The site on this RcnB family protein posed a problem of mixed chemistry. Much of it was aromatic, with tryptophan, tyrosine and phenylalanine rings offering broad nonpolar faces, but a strand ran through it with backbone groups available for hydrogen bonding. The binder, a nanobody, faced both at once.

Target sequence: MSRVFRETRRDMTVRDRWNSDWRNDRRYDWRRYRDYNRSLFYLGSYYDPFGYGYNRFQIGWSLWPSYYGQNYWINDPWQYRLPPAYGPYRWVRYWDDALLVNVYTGEVVDVLYSFFW

Starting nanobody: QVQLQESGGGLVQAGGSLRLSCAASGRTSSIKVMGWFRKAPGKEREFVAAILLIGDITYYADSVKGRFAFSRDNAKNTVYLQMNSLKPEDTAVYYCVATKNPFSIGYNENQYDYWGQGTQVTVSS

This is the structural model for those sequences.
């Protein structure tokens, strides 16, 4: 691999470390967008992988892999005005919440509670 | 209230094997995850392995993956940790841990509600 590719990959990995600064970016004003697009945020029934009910997941928890299997992924975050998930991170649905999960460790690094209806 | 009792520790040569046991007693139906931490001299406690009891789903620290394996006896409320290919670096006091929280693997020691007394594992060169 070229030096430029390695340097770019390292920079992307460091920049892919998640933080919540996106919440200050007007492109991702999902709360206002949801108010004008309410039906889009109604996803229907959720089935817990283990048959449990809802529990308020916390940032810093490391989930069992079943909670972030691909069938729970939010494949187009922009559709809901969420920022893109780079590197190891994926937006996943959990009941009416949107979680940002590191799919290699299971760590919850961001959460939007009651994001969906 | 839950009590955890470890057993099976001891002295073994490098490359050898030991099987740790952890028996749970008391209100054990509330327990959803069991696991192991270890404390070596001069080091902080570190996560070793955990099992989610529904479905027997396991997770191992990278340092032990492929060498350590869970099994359990549901009738006795007991989990076992088979430790193979032991190295001097595995020398530590091993603690059985448990939590009522089924959602998190629990890499952080403060996520576990119940702790055993510990069992010494010593791996000689």
């Amino acid at each position: 691999m070229s030096r430029v590719f390695r340097e770019t990959r390292r920079d992307m990995t460091v920049r892919d470390r998640w933080n919540s600064d996106w919440r200050n970016d007007r492109r991702y004003d999902w709360r206002r967008y949801r108010d004008y697009n309410r039906s889009l945020f109604y996803l229907g029934s959720y089935y817990d992988p283990f048959g449990y009910g809802y529990n308020r997941f916390q940032i810093g928890w490391s989930l069992w892999p079943s909670y972030y299997g691909q069938n729970y992924w939010i494949n187009d975050p922009w559709q809901y005005r969420l920022p893109p998930a780079y590197g190891p991170y994926r937006w996943v649905r959990y009941w009416d919440d949107a979680l940002l999960v590191n799919v290699y460790t299971g760590e919850v690094v961001d959460v939007l509670y009651s994001f969906f209806w | 209230q839950v009590q955890l009792q470890e057993s099976g520790g001891g002295l073994v040569q490098a490359g050898g094997s030991l099987r740790l046991s952890c028996a749970a007693s008391g209100r054990t139906s509330s327990i959803k995850v069991m696991g192991w931490f270890r404390k070596a001299p001069g080091k902080e406690r570190e996560f070793v392995a955990a099992i989610l009891l529904i479905g027997d789903i396991t997770y191992y620290a990278d340092s032990v993956k492929g060498r350590f394996a869970f099994s359990r006896d549901n009738a006795k409320n007991t989990v076992y940790l088979q430790m193979n290919s032991l190295k001097p670096e595995d020398t530590a006091v091993y603690y059985c841990v448990a939590t009522k929280n089924p959602f998190s693997i629990g890499y952080n020691e403060n996520q576990y509600d119940y702790w055993g007394q510990g069992t010494q594992v010593t791996v000689s060169s």

Nothing here was measured: the structures and the effects on binding were a prediction model's guesses, presumably reasonable ones. Residues were numbered sequentially along each chain, not by an antibody scheme.

In the starting design, the first incumbent, Val33 of CDR1 lay against the target's Trp64. Leu52, Ile54 and Ile57 of CDR2 together covered the target's Phe50, Tyr52 and Trp64. In CDR3, Phe103 sat among the target's Tyr52, Asn55, Phe57, Trp61 and Tyr67, while Pro102, Ser104 and Ile105 hydrogen-bonded to target Ser62 or Trp64. All substitutions were made in the nanobody.

## Mutant 1: position 107

With arginine in place of Tyr107, the nanobody was predicted to bind about as tightly as before. Both side chains rested on the target's Ser62. Arginine also reached target Thr105 and hydrogen-bonded to its backbone, but this brought no evident benefit, and tyrosine stayed.

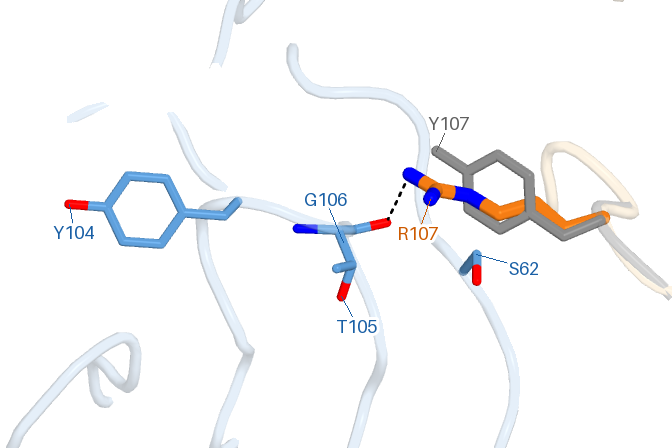
Arginine (orange) replaced Tyr107 (gray, from the old binder laid onto the new pose) near target Ser62 and Thr105 (blue). Each close-up shows one of several predicted models, with close polar atoms joined by dashes; the description keeps to bonds found in a majority of the models.

## Mutant 2: positions 52 and 104

Asparagine in place of Leu52 and alanine in place of Ser104 gave a mutant predicted to bind far more weakly. Asn52 still met the target's Phe50 and Trp64, though a polar amide probably suited those rings poorly. Ala104 exchanged serine's hydrogen bond to target Ser62 for a backbone bond to Trp64. The two effects could not be separated.

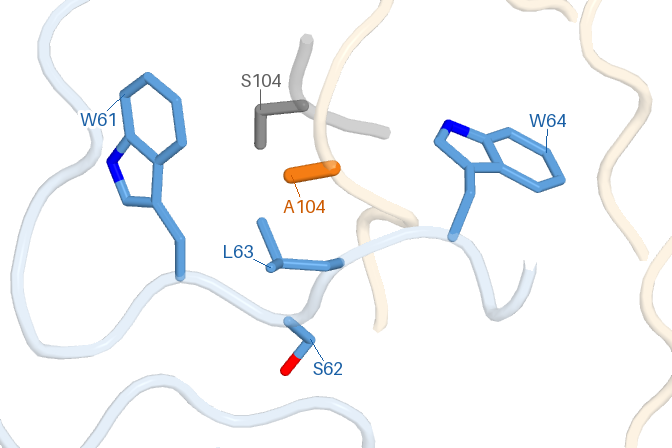
Alanine replaced Ser104 beside target Trp61, Ser62 and Trp64.

## Mutant 3: positions 52 and 107

A mutant with phenylalanine in place of Leu52 and glutamate in place of Tyr107 was predicted to bind much more weakly. It could not be placed reliably on the target, so there were no trustworthy contacts to explain the loss.

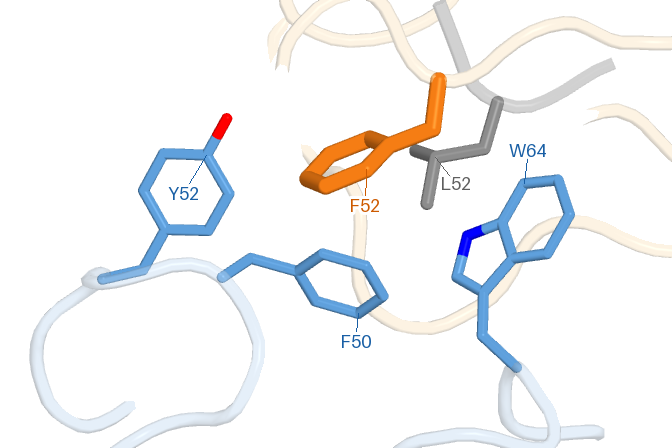
Phenylalanine replaced Leu52, shown with target Phe50, Tyr52 and Trp64.

## Mutant 4: positions 32 and 104

Leucine in place of Lys32, with glutamine in place of Ser104, left predicted binding essentially unchanged. In CDR1, leucine settled against the target's Tyr52, which lysine had only grazed. Gln104 stayed on target Trp61 and traded the Ser62 hydrogen bond for a backbone bond to Trp64. Neither substitution was kept.

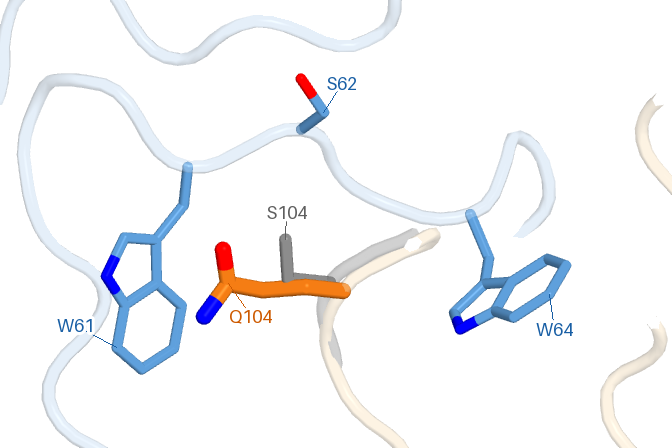
Glutamine replaced Ser104 near target Trp61, Ser62 and Trp64.

## Mutant 5: position 105

Given phenylalanine in place of Ile105, the design was predicted to bind far more weakly. The residue kept its backbone bond to the target's Ser62 and its contacts with Leu63 and Trp64, and now also pressed against Ser62. However, the binder's Ile54 left target Phe50 and Tyr52, so a change in CDR3 had apparently reseated CDR2.

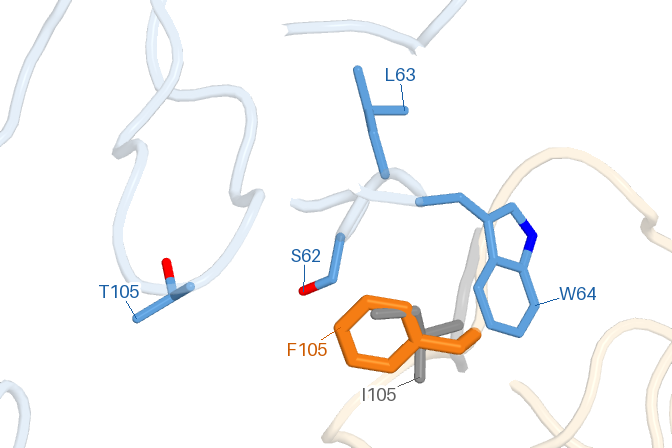
Phenylalanine replaced Ile105 beside target Ser62, Leu63 and Trp64.

## Mutant 6: positions 33 and 104

Threonine in place of Val33 and alanine in place of Ser104 produced a mutant predicted to bind more tightly, and it became the incumbent. Thr33 only brushed the target's Trp64, and the binder's Ile105 lost touch with target Leu63. Backbone hydrogen bonding to Trp64 passed from the binder's Pro102 to Phe103 and Ala104. Better backbone pairing may have outweighed the loss of serine's bond to target Ser62, although neither substitution was tested alone.

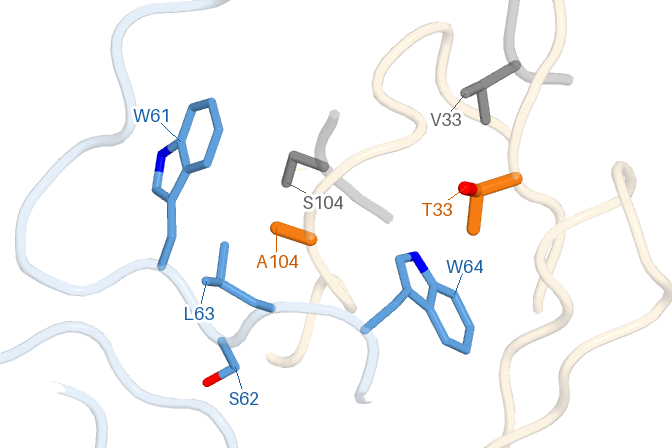
Alanine replaced Ser104 and threonine replaced Val33, shown with target Trp61 through Trp64.

## Mutant 7: position 107

With phenylalanine in place of Tyr107, the nanobody was predicted to bind more tightly, and Phe107 joined Thr33 and Ala104 in the incumbent. Either ring lay on the target's Ser62, so the contacts did not explain the gain. Removing the hydroxyl may have lowered the cost of shedding water.

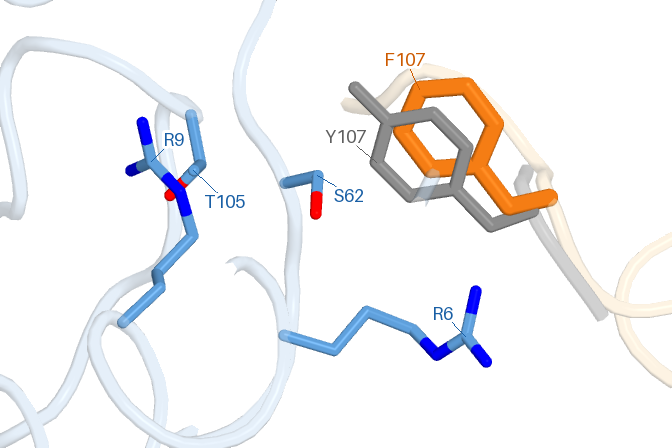
Phenylalanine replaced Tyr107, shown with target Arg6, Arg9, Ser62 and Thr105.

## Mutant 8: positions 52 and 105

Asparagine in place of Leu52, with phenylalanine in place of Ile105, made predicted binding far weaker. Asn52 again set a polar group against the target's Phe50 and Trp64. Phe105 added packing against target Ser62, but the binder's Ile54 lost its aromatic partners and its Tyr59 left Trp64. Poorer nonpolar cover from CDR2 was a plausible contributor.

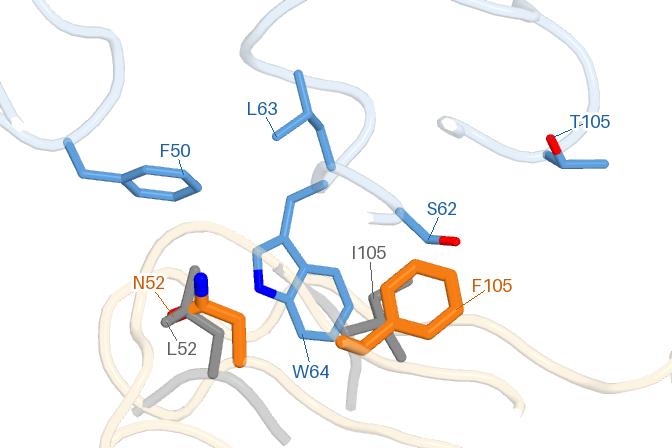
Phenylalanine replaced Ile105 and asparagine replaced Leu52 near target Phe50, Ser62 and Trp64.

## Mutant 9: positions 57 and 105

The mutant carrying serine in place of Ile57 and phenylalanine in place of Ile105 was predicted to bind more weakly. The short serine still met the target's Trp64 but no longer reached Phe50, which the binder's Ile54 also left. New contacts with target Leu63 and Thr105 apparently did not compensate.

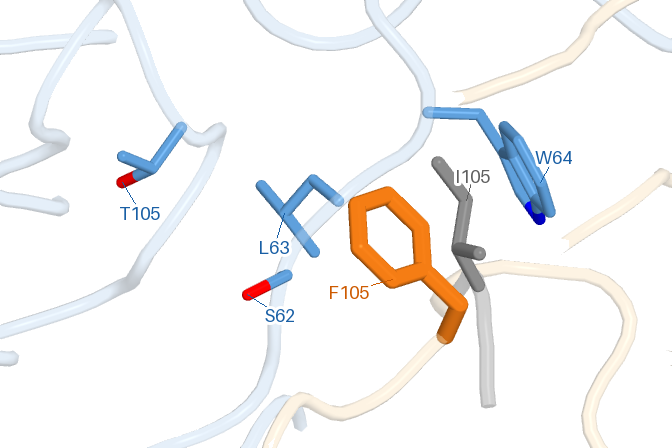
Phenylalanine replaced Ile105, shown with target Ser62, Leu63, Trp64 and Thr105.

## Mutant 10: positions 102 and 105

Arginine in place of Pro102 and valine in place of Ile105 yielded a design predicted to bind much more weakly. Both positions kept their contacts, and Arg102 added a backbone bond to the target's Trp64, but the binder's Ile54 and Tyr59 came away from the target's rings. Losing proline's rigidity or isoleucine's extra carbon may have loosened CDR3.

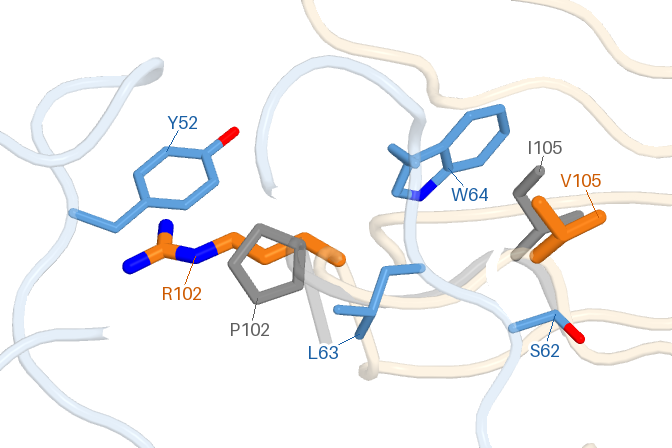
Valine replaced Ile105 and arginine replaced Pro102 near target Tyr52, Ser62 and Trp64.

## Mutant 11: positions 105 and 107

With phenylalanine in place of Ile105 and arginine in place of Phe107, the nanobody was predicted to bind far more weakly. Position 107 moved from the target's Ser62 to a hydrogen bond with the backbone of target Thr105. Phe105 leaned on Ser62, and the binder's Ile54 again disengaged. New polar contacts seemed a poor exchange for the lost packing.

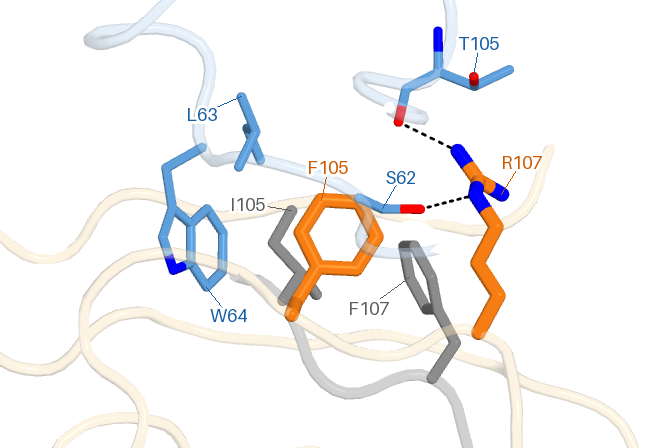
Phenylalanine replaced Ile105 and arginine replaced Phe107 near target Ser62, Trp64 and Thr105.

## Mutant 12: positions 107 and 111

Arginine in place of Phe107, together with phenylalanine in place of Gln111, weakened predicted binding. Arg107 hydrogen-bonded to the target's Ser62 and Thr105. Further along CDR3, Phe111 reached target Trp61, whereas glutamine had lacked a steady partner. These added contacts did not explain the loss, though partly burying a charge may have been costly.

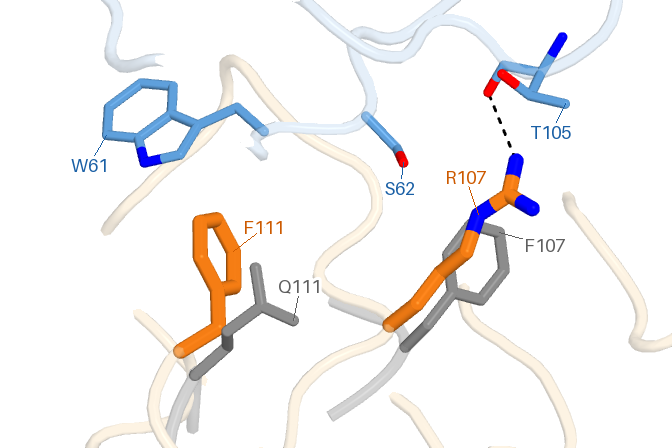
Arginine replaced Phe107 and phenylalanine replaced Gln111 near target Trp61, Ser62 and Thr105.

## Mutant 13: positions 52 and 107

A design with threonine in place of Leu52 and tryptophan in place of Phe107 was predicted to bind much more weakly. No dependable arrangement of the complex emerged, leaving it unclear whether the smaller polar residue, the larger ring or both were responsible.

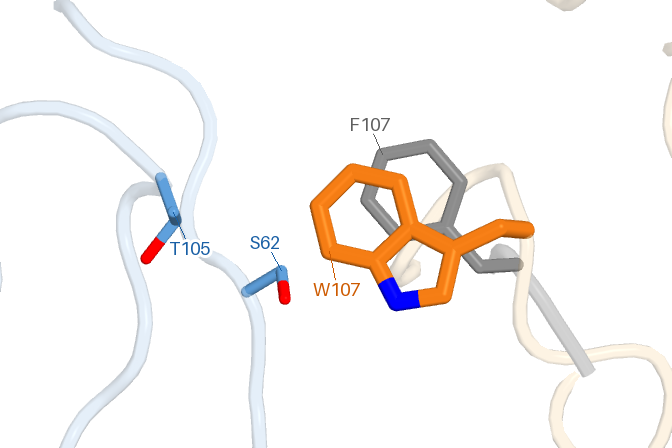
Tryptophan replaced Phe107 near target Ser62 and Thr105, with the mutant laid onto the earlier design's pose.

## Mutant 14: positions 105 and 111

Phenylalanine in place of both Ile105 and Gln111 gave a mutant predicted to bind more tightly, which became the incumbent. Phe105 lay against the target's Ser62 and Trp64, and Phe111 against its Trp61. The binder's Thr33, Tyr59 and Ala104 gained contacts with target Trp64, Thr105 and Leu63, respectively.

Each substitution had previously appeared only in mutants with weaker predicted binding, so the rings may have cooperated in gripping this stretch of the target. The binder's Ile54 lost its contacts here too, so that loss alone could not explain the earlier setbacks.

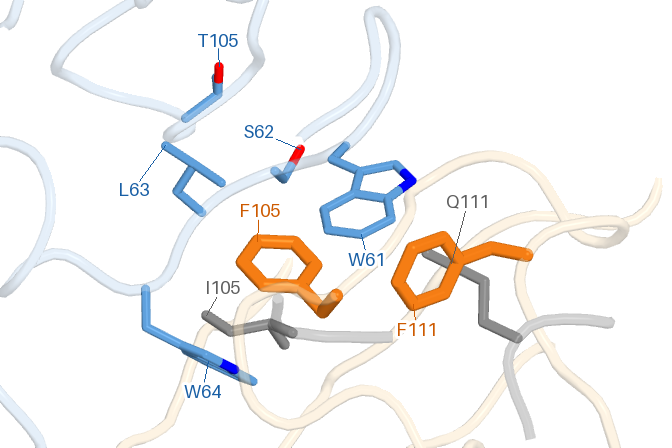
Phenylalanines replaced Ile105 and Gln111 beside target Trp61, Ser62, Leu63 and Trp64.

## Mutant 15: positions 104 and 107

With glutamine in place of Ala104 and serine in place of Phe107, the design was predicted to bind far more weakly. Gln104 gained hydrogen bonds to the target's Ser62 and Trp64 but left Leu63. Phe107 had by now rested on target Thr105, whereas serine found no lasting contact. Because glutamine had been tolerated in mutant 4, the missing ring was the likelier cause, though the backgrounds differed.

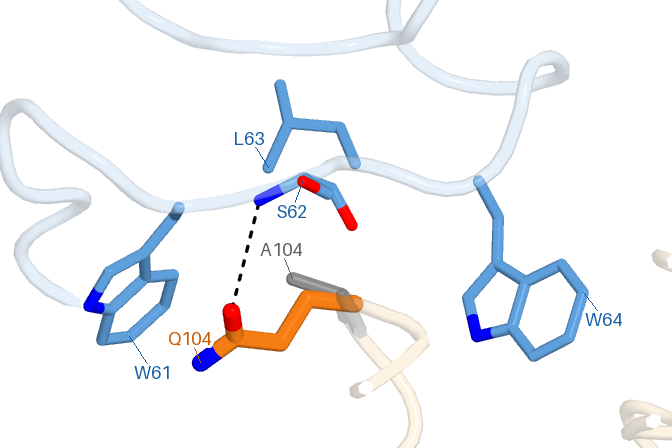
Glutamine replaced Ala104 alongside target Trp61 through Trp64.

## Mutant 16: positions 103 and 105

Tryptophan in place of Phe103 and proline in place of Phe105 left the nanobody predicted to bind much more weakly. Its position on the target was uncertain, so any explanation was conjecture. Tryptophan may have overfilled the aromatic pocket, and proline, lacking a backbone NH, may have disrupted pairing with target Ser62.

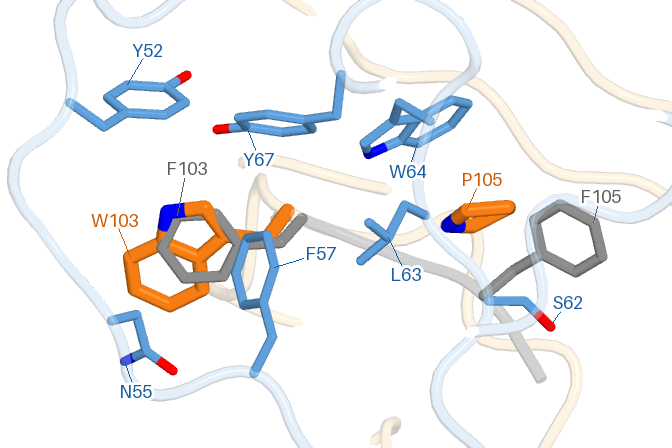
Tryptophan replaced Phe103 and proline replaced Phe105, shown with target Tyr52, Phe57, Ser62, Trp64 and Tyr67.

## What the predictions favored

The best design was mutant 14, carrying Thr33, Ala104, Phe105, Phe107 and Phe111. It was predicted to bind far more tightly than the starting nanobody, through a confidently modelled interface.

Final nanobody: QVQLQESGGGLVQAGGSLRLSCAASGRTSSIKTMGWFRKAPGKEREFVAAILLIGDITYYADSVKGRFAFSRDNAKNTVYLQMNSLKPEDTAVYYCVATKNPFAFGFNENFYDYWGQGTQVTVSS

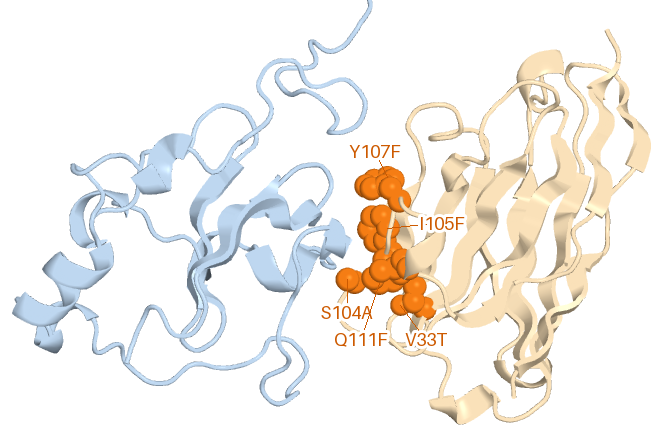
The whole final complex was drawn with the target pale blue, the binder pale orange and the side chains changed from the start as orange spheres.

The predictions favored a CDR3 that paired its backbone with the target's Ser62 and Trp64 and surrounded those bonds with nonpolar side chains. Phe103 occupied the aromatic pocket, small Ala104 fitted against target Trp61 and Leu63, and position 107 did best as phenylalanine. Phe105 and Phe111 were favored as a pair. In CDR2, aliphatic Leu52 and Ile57 covered the target's Phe50 and Trp64.

The models argued against a charged or small polar residue at binder position 107, and against Phe105 without Phe111. Replacing the binder's Leu52, Ile57, Pro102 or Phe103 also went with weaker predicted binding, although always alongside a second substitution. Extra side-chain hydrogen bonds did not tighten predicted binding, and this site appeared to prefer nonpolar packing around a paired backbone.